Designing a minibinder against a UTRA domain

A site made of exposed β-strands poses a mixed chemical problem. The strand edges offer backbone groups that need hydrogen-bond partners, the face between them carries nonpolar side chains, and charged residues line the rim. A binder has to cover such a surface while compensating for the water it strips from polar groups. The target here, a UTRA domain-containing protein from Gammaproteobacteria, presented a site of this kind.

Target sequence: MLRTRVGAPAKAAAALGLAEGDEVIKLRRLRLLNGSPVSLETTYIPPRFLPEPAELEHSLYALWQSRGIVPEDKHFLLKAVSCSDEVAELLNVPCGAPLLHIIQTSRNAQGEALEFSDILCRSDVYEFEVNG

Starting minibinder, 73 residues: QEVRVRFSRRILRKFARGEDPELEFRLRSGKGGDSDDEFEVILLIAAALLAAKRIAARVADKESVTVTARRKQ

The predicted pose of the binder on its target:
Amino acid sequence: MLRTRVGAPAKAAAALGLAEGDEVIKLRRLRLLNGSPVSLETTYIPPRFLPEPAELEHSLYALWQSRGIVPEDKHFLLKAVSCSDEVAELLNVPCGAPLLHIIQTSRNAQGEALEFSDILCRSDVYEFEVNG
Amino acid sequence: QEVRVRFSRRILRKFARGEDPELEFRLRSGKGGDSDDEFEVILLIAAALLAAKRIAARVADKESVTVTARRKQ
Repeated sequence: MLRTRVGAPAKAAAALGLAEGDEVIKLRRLRLLNGSPVSLETTYIPPRFLPEPAELEHSLYALWQSRGIVPEDKHFLLKAVSCSDEVAELLNVPCGAPLLHIIQTSRNAQGEALEFSDILCRSDVYEFEVNG
Repeated sequence: QEVRVRFSRRILRKFARGEDPELEFRLRSGKGGDSDDEFEVILLIAAALLAAKRIAARVADKESVTVTARRKQ
């Protein structure tokens, strides 16, 4: 897991109600299933909700629950995208492979944005049936 | 666990033309819901979207189609 303090990129700043370049915590995780990569997650968090990033060991939401921080209102934008060369290498999929792209913003009950997450997930772990 | 998603002709024709419309969902947690299960539903919906995009040219003349998505065992 990568944990760094960075200036918020434009999309994250807009989603979090911050100015571009404002300090945020960036998390980057490569998630595994049975030892194989399945998703690449990039999450931006306002520092007041993760003031000590080193304290995060496993689950952001578990840490937040222990501190009374509750992501009550979640917003998802869903896309299908073609995999870039860099992401293909990280996820061990062919270049150009179709990926599930999820953009998530979570807010607490007070309407404060807690996170902006950009998630790319392998699509080949799902099966489909078409009716109609 | 599976999800069924219905895609209208209008959306299917957009996919067939190479457009990439976004689907938007909003969830409010008032339940003692499991966030991992909740996210799995979102992934299944995204998977159904991908499937619809891939078949759109073959089914663009239909009024709608339903895609069922589930995780492989």

All structures and outcomes below were computed with a structural model, so they are plausible predictions that have not been checked by experiment.

In the starting design, binder strand 2 and the following loop paired with the target backbone from E72 to L78. Binder strand 3 paired with another edge, from target E127 to N131. Between them, binder helix 2 lay across target F76, L78, L100, I102, Y126 and F128. Each new design was made from and compared with the best one so far, called the reference. Changes were carried forward only when they improved on it.

1. L23I, in binder strand 2, left the modelled interaction about as strong as in the starting design. Isoleucine kept the backbone hydrogen bond to target L78 and added packing against that residue, while binder A46 lost its contact with it. One contact may simply have replaced another.

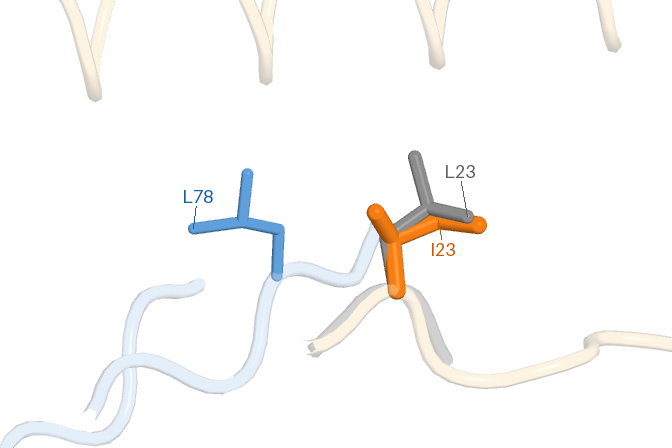
L23I beside target L78, with the old side chain in gray, the new one in orange and target residues in blue. These views use one predicted model apiece and draw its polar contacts as dashes; some don't hold up in repeat predictions, and the text doesn't count them.

2. With A69N in strand 3, the design was expected to be a far weaker binder. Alanine had rested against target F128, whereas the variant could not be placed on the target with confidence. Asparagine was probably too large or too polar for this spot, although there were no reliable new contacts to confirm it.

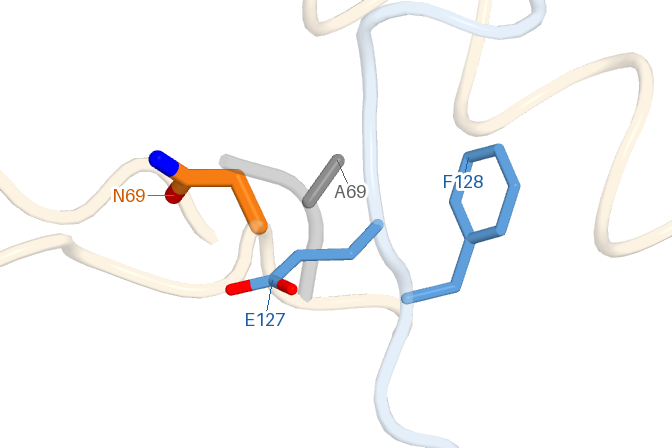
A69N near target E127 and F128, with the variant superimposed on the earlier design's pose.

3. The design combining R28M in strand 2 with A46K in helix 2 underperformed in silico. Methionine still touched target D73 but could not keep arginine's salt bridge. Where alanine had met target L78 and L100, lysine reached L100, C121 and S123 and hydrogen-bonded to the R122 backbone. The binder shifted, and its F39 left target F76 and I119 as contacts formed near target Y126, F128 and V130. The long lysine may have displaced the helix, but neither change was tested alone.

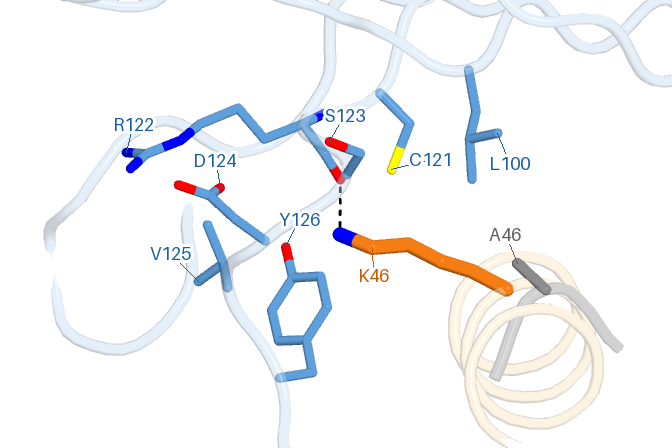
A46K near target L100, C121, R122 and S123, with the old binder superimposed on the new pose.

4. E24K reversed a charge on strand 2 and made no appreciable difference to predicted binding. Glutamate had hydrogen-bonded to target H75 and lain against both H75 and L77. Lysine kept only the L77 contact, while binder R26 came into contact with target H75. The hydrogen bond therefore seemed dispensable.

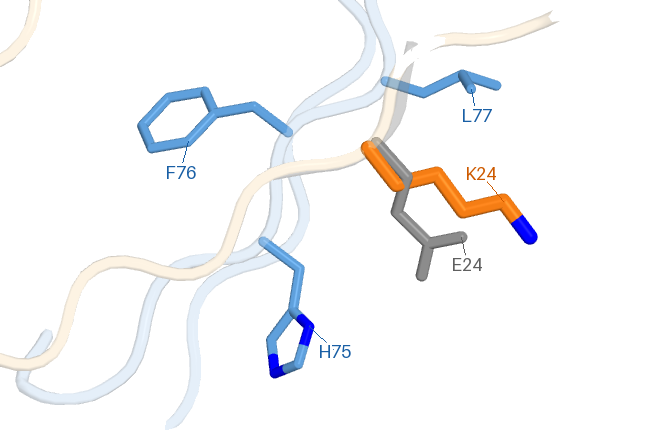
E24K alongside target H75, F76 and L77.

5. Shortening the same side chain with E24D gave a design on a par with the reference in silico. Aspartate preserved the hydrogen bond and packing with target H75 but no longer reached L77. Contacts of binder S29 with target E72 and binder A69 with target F128 also lapsed. Position 24 appeared tolerant of differences in both length and charge.

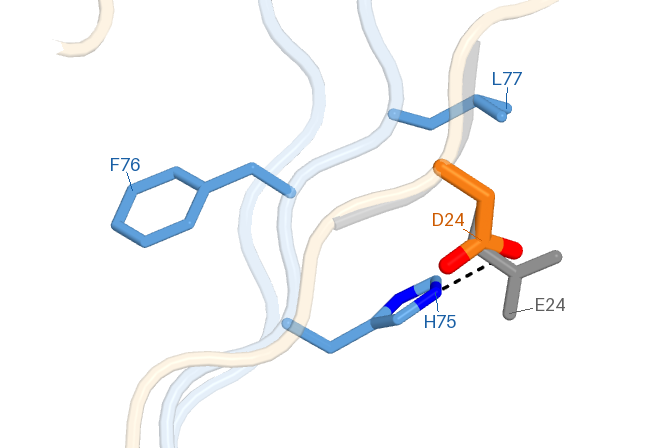
E24D alongside target H75, F76 and L77.

6. D20W, in the loop before strand 2, made the modelled interaction much weaker. Aspartate had only grazed target A80, yet the tryptophan variant had no dependable binding arrangement. So faint a contact did not explain the result. The large ring may have crowded the site, or the loop may have needed aspartate to hold its shape.

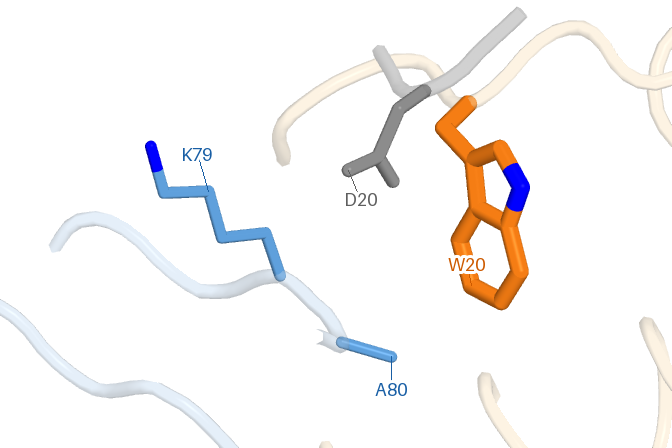
D20W near target K79 and A80.

7. After A46E in helix 2, expected binding was essentially unchanged. Glutamate retained alanine's contacts with target L78 and L100 and added a hydrogen bond to the H101 backbone. Binder L43 gained contact with target L100, while binder L50 lost target A80 and L100. These gains plausibly offset the lost packing and the cost of putting a charge among nonpolar groups.

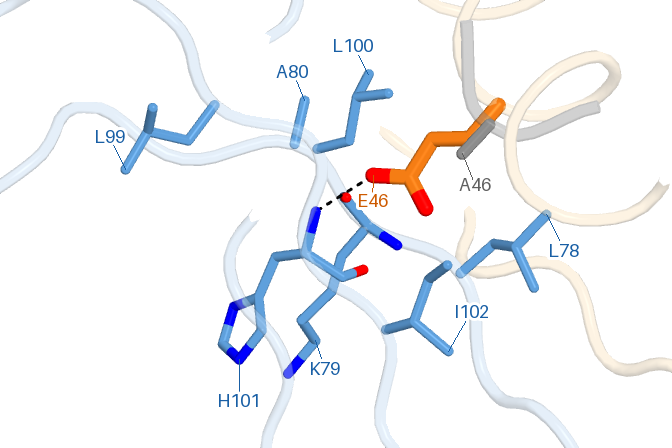
A46E among target L78, A80, L100 and H101.

8. The strand 2 change R28A neither strengthened nor weakened the modelled interaction appreciably. Arginine's packing and salt bridge with target D73 disappeared, leaving alanine just brushing target E72, and binder A46 lost target L78. The ion pair probably contributed little, as often happens where water competes for the charges.

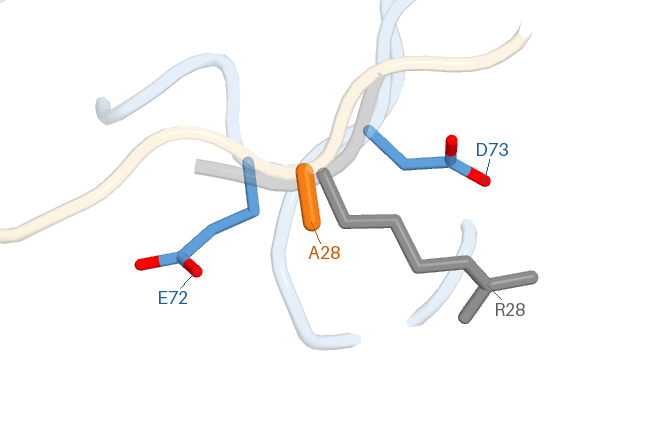
R28A next to target E72 and D73.

9. L43Q, in helix 2, outperformed the starting design in silico and became the reference. Leucine had sat against target I102 and C121, whereas glutamine made only glancing contact with those residues and with L100 and Y126. Binder S29 also stopped packing against target E72. The contacts did not account for the gain, though a flexible polar side chain may have been easier to accommodate here.

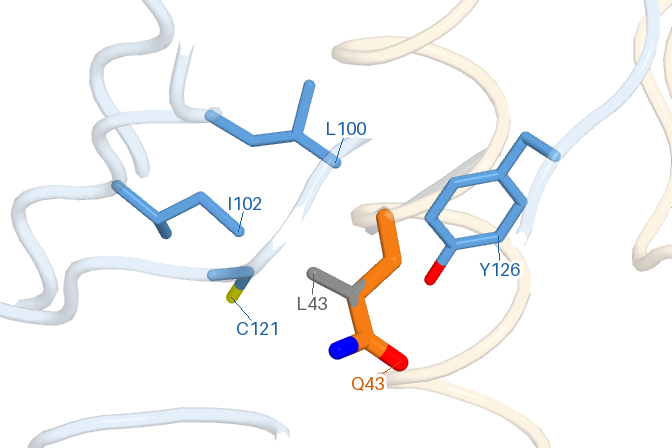
L43Q among target L100, I102, C121 and Y126.

10. Pairing F39A in helix 2 with R71V in strand 3 produced a much weaker modelled interaction. Phenylalanine had covered target F76, I102 and I119, while alanine made no lasting contact. Valine kept arginine's contact with target Y126. Binder Q43 gained a hydrogen bond to that tyrosine, but binder I42 lost target L78. Uncovering the hydrophobic patch was the likelier cause, although the two changes were not separated.

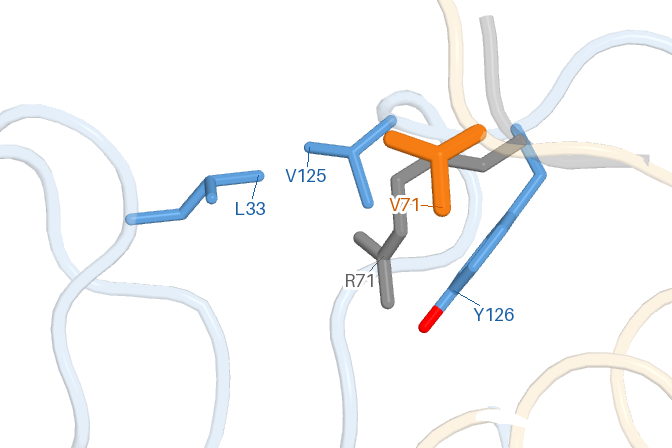
R71V near target L33, V125 and Y126.

11. The design carrying L44V in helix 2 underperformed by a wide margin in silico. Valine touched target Y126 as leucine had, but binder A47 lost target L100 and binder L50 lost target A80. Valine is shorter and its β-branch suits helices poorly, so it may have disturbed how the following turns sat on the target.

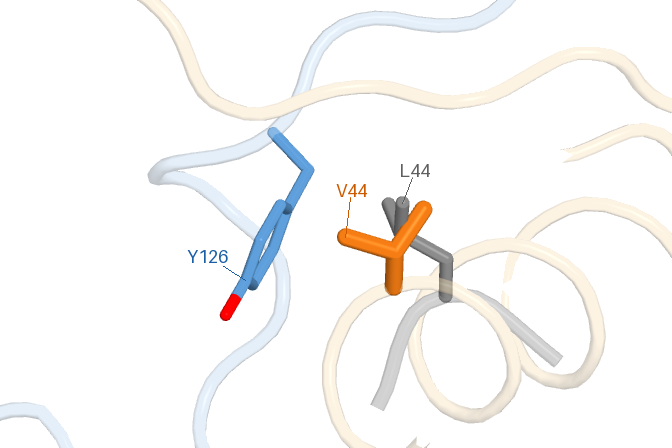
L44V beside target Y126.

12. E38V, earlier in helix 2, was expected to give a far weaker binder. The salt bridge to target K74 gave way to nonpolar contact with target F76. Binder F39 lost its own contact with that ring, and binder E22 lost target L77. The charge pair may have helped position the helix, though valine's poor fit in helices could also have contributed.

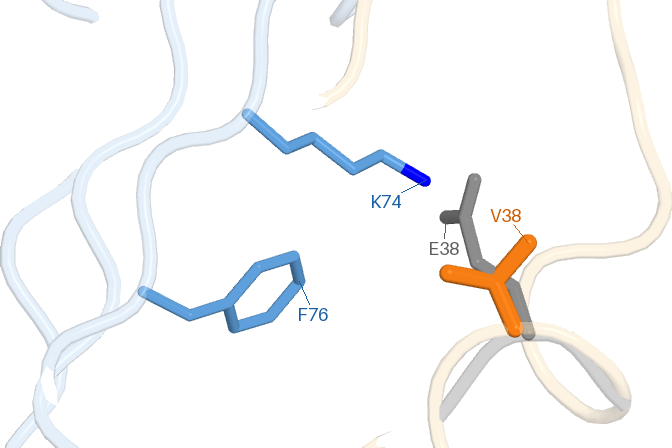
E38V with target K74 and F76.

13. With A51K in helix 2, the modelled interaction got stronger, and this change joined L43Q in the reference. Lysine lay against target F128 as alanine had, and binder K62 now touched target G132 and hydrogen-bonded to its backbone. Binder E24, F39 and L49 lost contact with target L77, F76 and K79, respectively. Lysine's long hydrocarbon stem may have covered the aromatic ring better while leaving its charge in water.

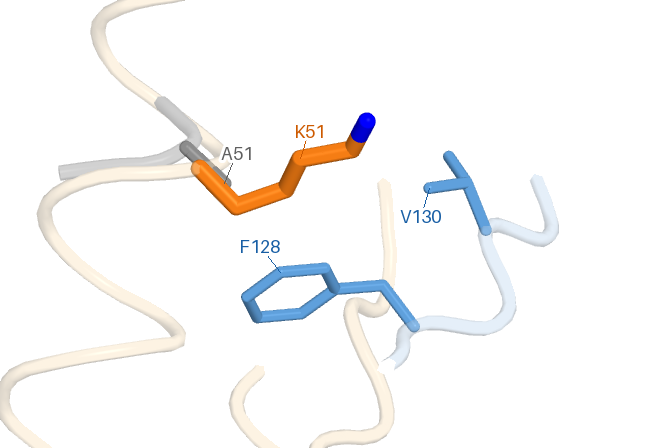
A51K beside target F128 and V130.

14. Placing a ring on strand 2 with R28Y weakened the modelled interaction. In this reference, arginine only skimmed target E72 and D73, whereas tyrosine pressed against D73. Binder E24 regained target L77, but binder L23 lost its packing with target L78. Since alanine had been tolerated earlier, a bulky ring beside acidic residues seemed a likelier problem than the missing charge.

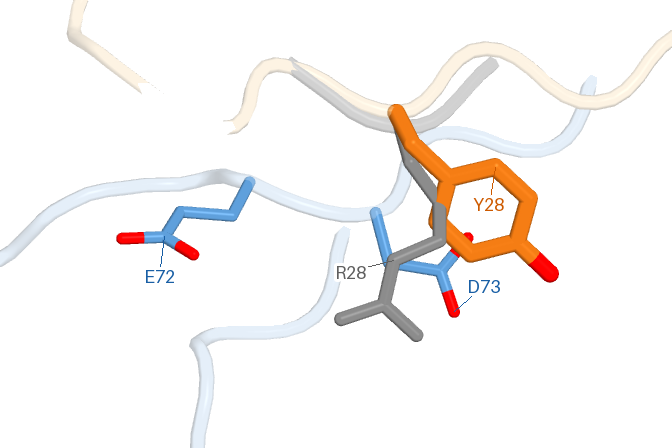
R28Y next to target E72 and D73.

15. F39Y added a hydroxyl to a helix 2 side chain, and the design greatly underperformed in silico. Phenylalanine had contacted target I102 and I119. Tyrosine kept I119, lost I102 and hydrogen-bonded to target E41. A new salt bridge between binder E22 and target K79 did not compensate. Satisfying the hydroxyl may have drawn the ring out of its hydrophobic seat.

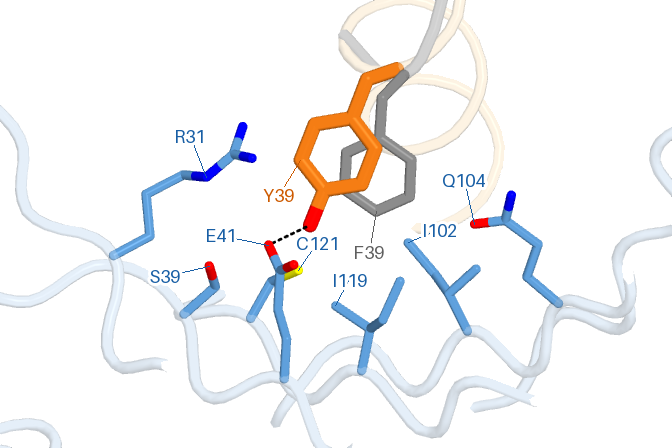
F39Y among target E41, I102, Q104 and I119.

16. F25V and R26N, made together in strand 2, yielded a design expected to be a stronger binder, and both entered the reference. Valine kept the backbone hydrogen bond to target F76 and the contact with L78, but gave up phenylalanine's packing against F76. Asparagine lost arginine's packing and salt bridge with target D73 and only lightly met K74 and H75. Meanwhile, binder F39 regained target F76. A smaller, strand-favoring valine may have made room for that contact, but the gain could not be assigned to either change.

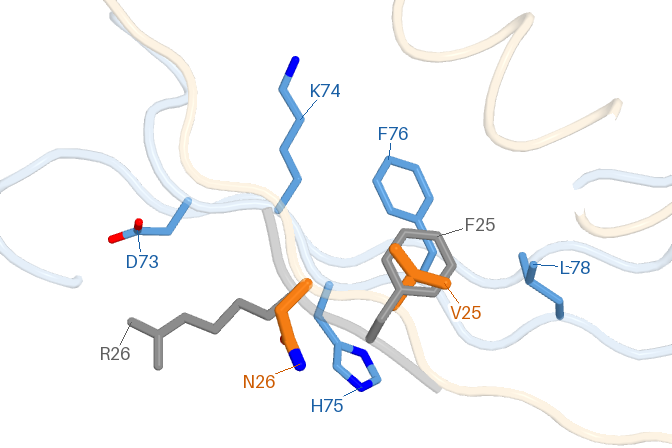
F25V and R26N opposite target D73, K74, H75, F76 and L78.

17. L23I was tried again in strand 2, now on the updated reference, and underperformed in silico. Leucine and isoleucine both packed against target L78 and hydrogen-bonded to its backbone. Binder E22 traded contact with target L77 for a salt bridge to K79, while binder E24 picked up target L77. These contacts offered no clear explanation. Unlike in design 1, however, leucine already packed against target L78, so isoleucine may have had nothing to add.

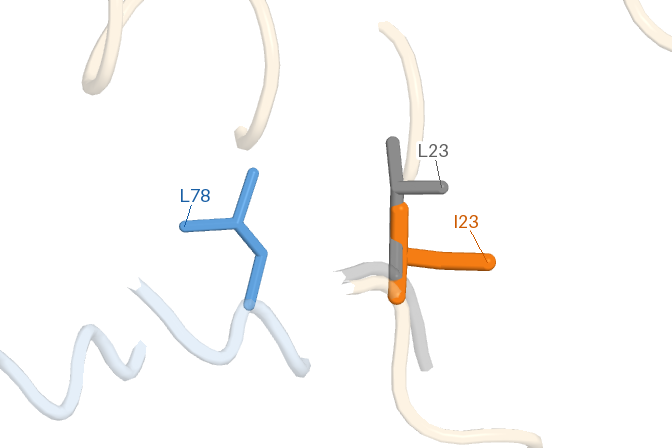
L23I beside target L78.

18. The helix 2 change Q43F made the modelled interaction far weaker. Glutamine had rested on target C121, whereas phenylalanine reached target I102 and I119, and binder F39 lost its contact with target I102. Binder V25 and S35 also lost target L78 and Y61, respectively, despite some gains along the strand edge. The new ring probably competed with binder F39 for the same patch.

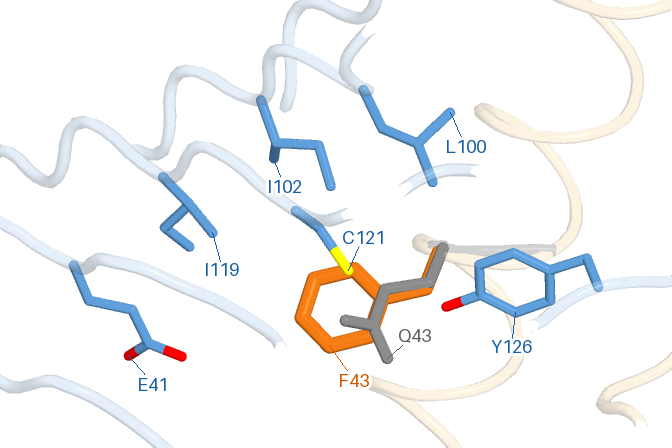
Q43F among target L100, I102, I119 and C121.

The best design overall was design 16, which carried F25V, R26N, L43Q and A51K. It was expected to be a much stronger binder than the starting design, and its interface was predicted with confidence.

Final sequence: QEVRVRFSRRILRKFARGEDPELEVNLRSGKGGDSDDEFEVIQLIAAALLKAKRIAARVADKESVTVTARRKQ

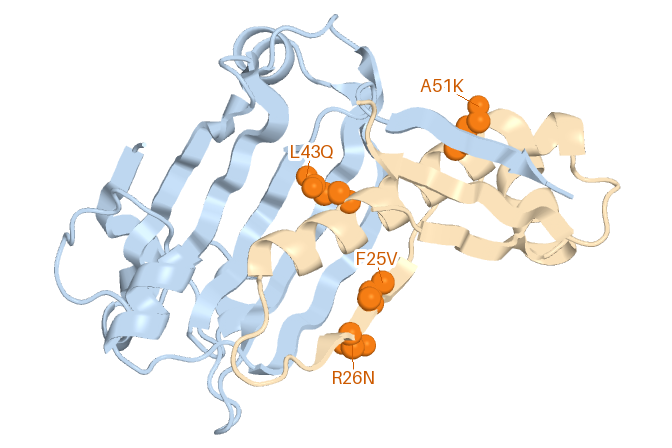
The final complex, with the target in pale blue, the binder in pale orange and side chains that differ from the start as orange spheres.

The predictions favored a binder that paired with both target strand edges and laid a helix between them. Binder positions 23, 25, 27 and 29 supplied backbone hydrogen bonds on one side, and 66, 68, 70 and 72 on the other. On the helix, binder F39 covered target F76, I102 and I119. Binder I42, L44, I45, A46, A47, L49 and L50 completed the nonpolar face, although most of these were never varied.

The favored binder side chains were phenylalanine at 39, leucine at 44, glutamate at 38 opposite target K74, and a small alanine at 69 against target F128. Glutamine did better than either hydrophobic residue tried at 43, and a long lysine beat alanine at 51. On strand 2, the models preferred leucine at 23 alongside the smaller pair V25 and N26. The side-chain hydrogen bond to target H75 and the individual salt bridges to target D73 appeared optional.

The predictions argued against aromatic bulk at binder positions 20, 28 and 43, a hydroxyl on the ring at 39, valine at 38 or 44, and asparagine at 69. They also disfavored R28M with A46K and F39A with R71V. Overall, they favored keeping the helix seated on the hydrophobic face without crowding it.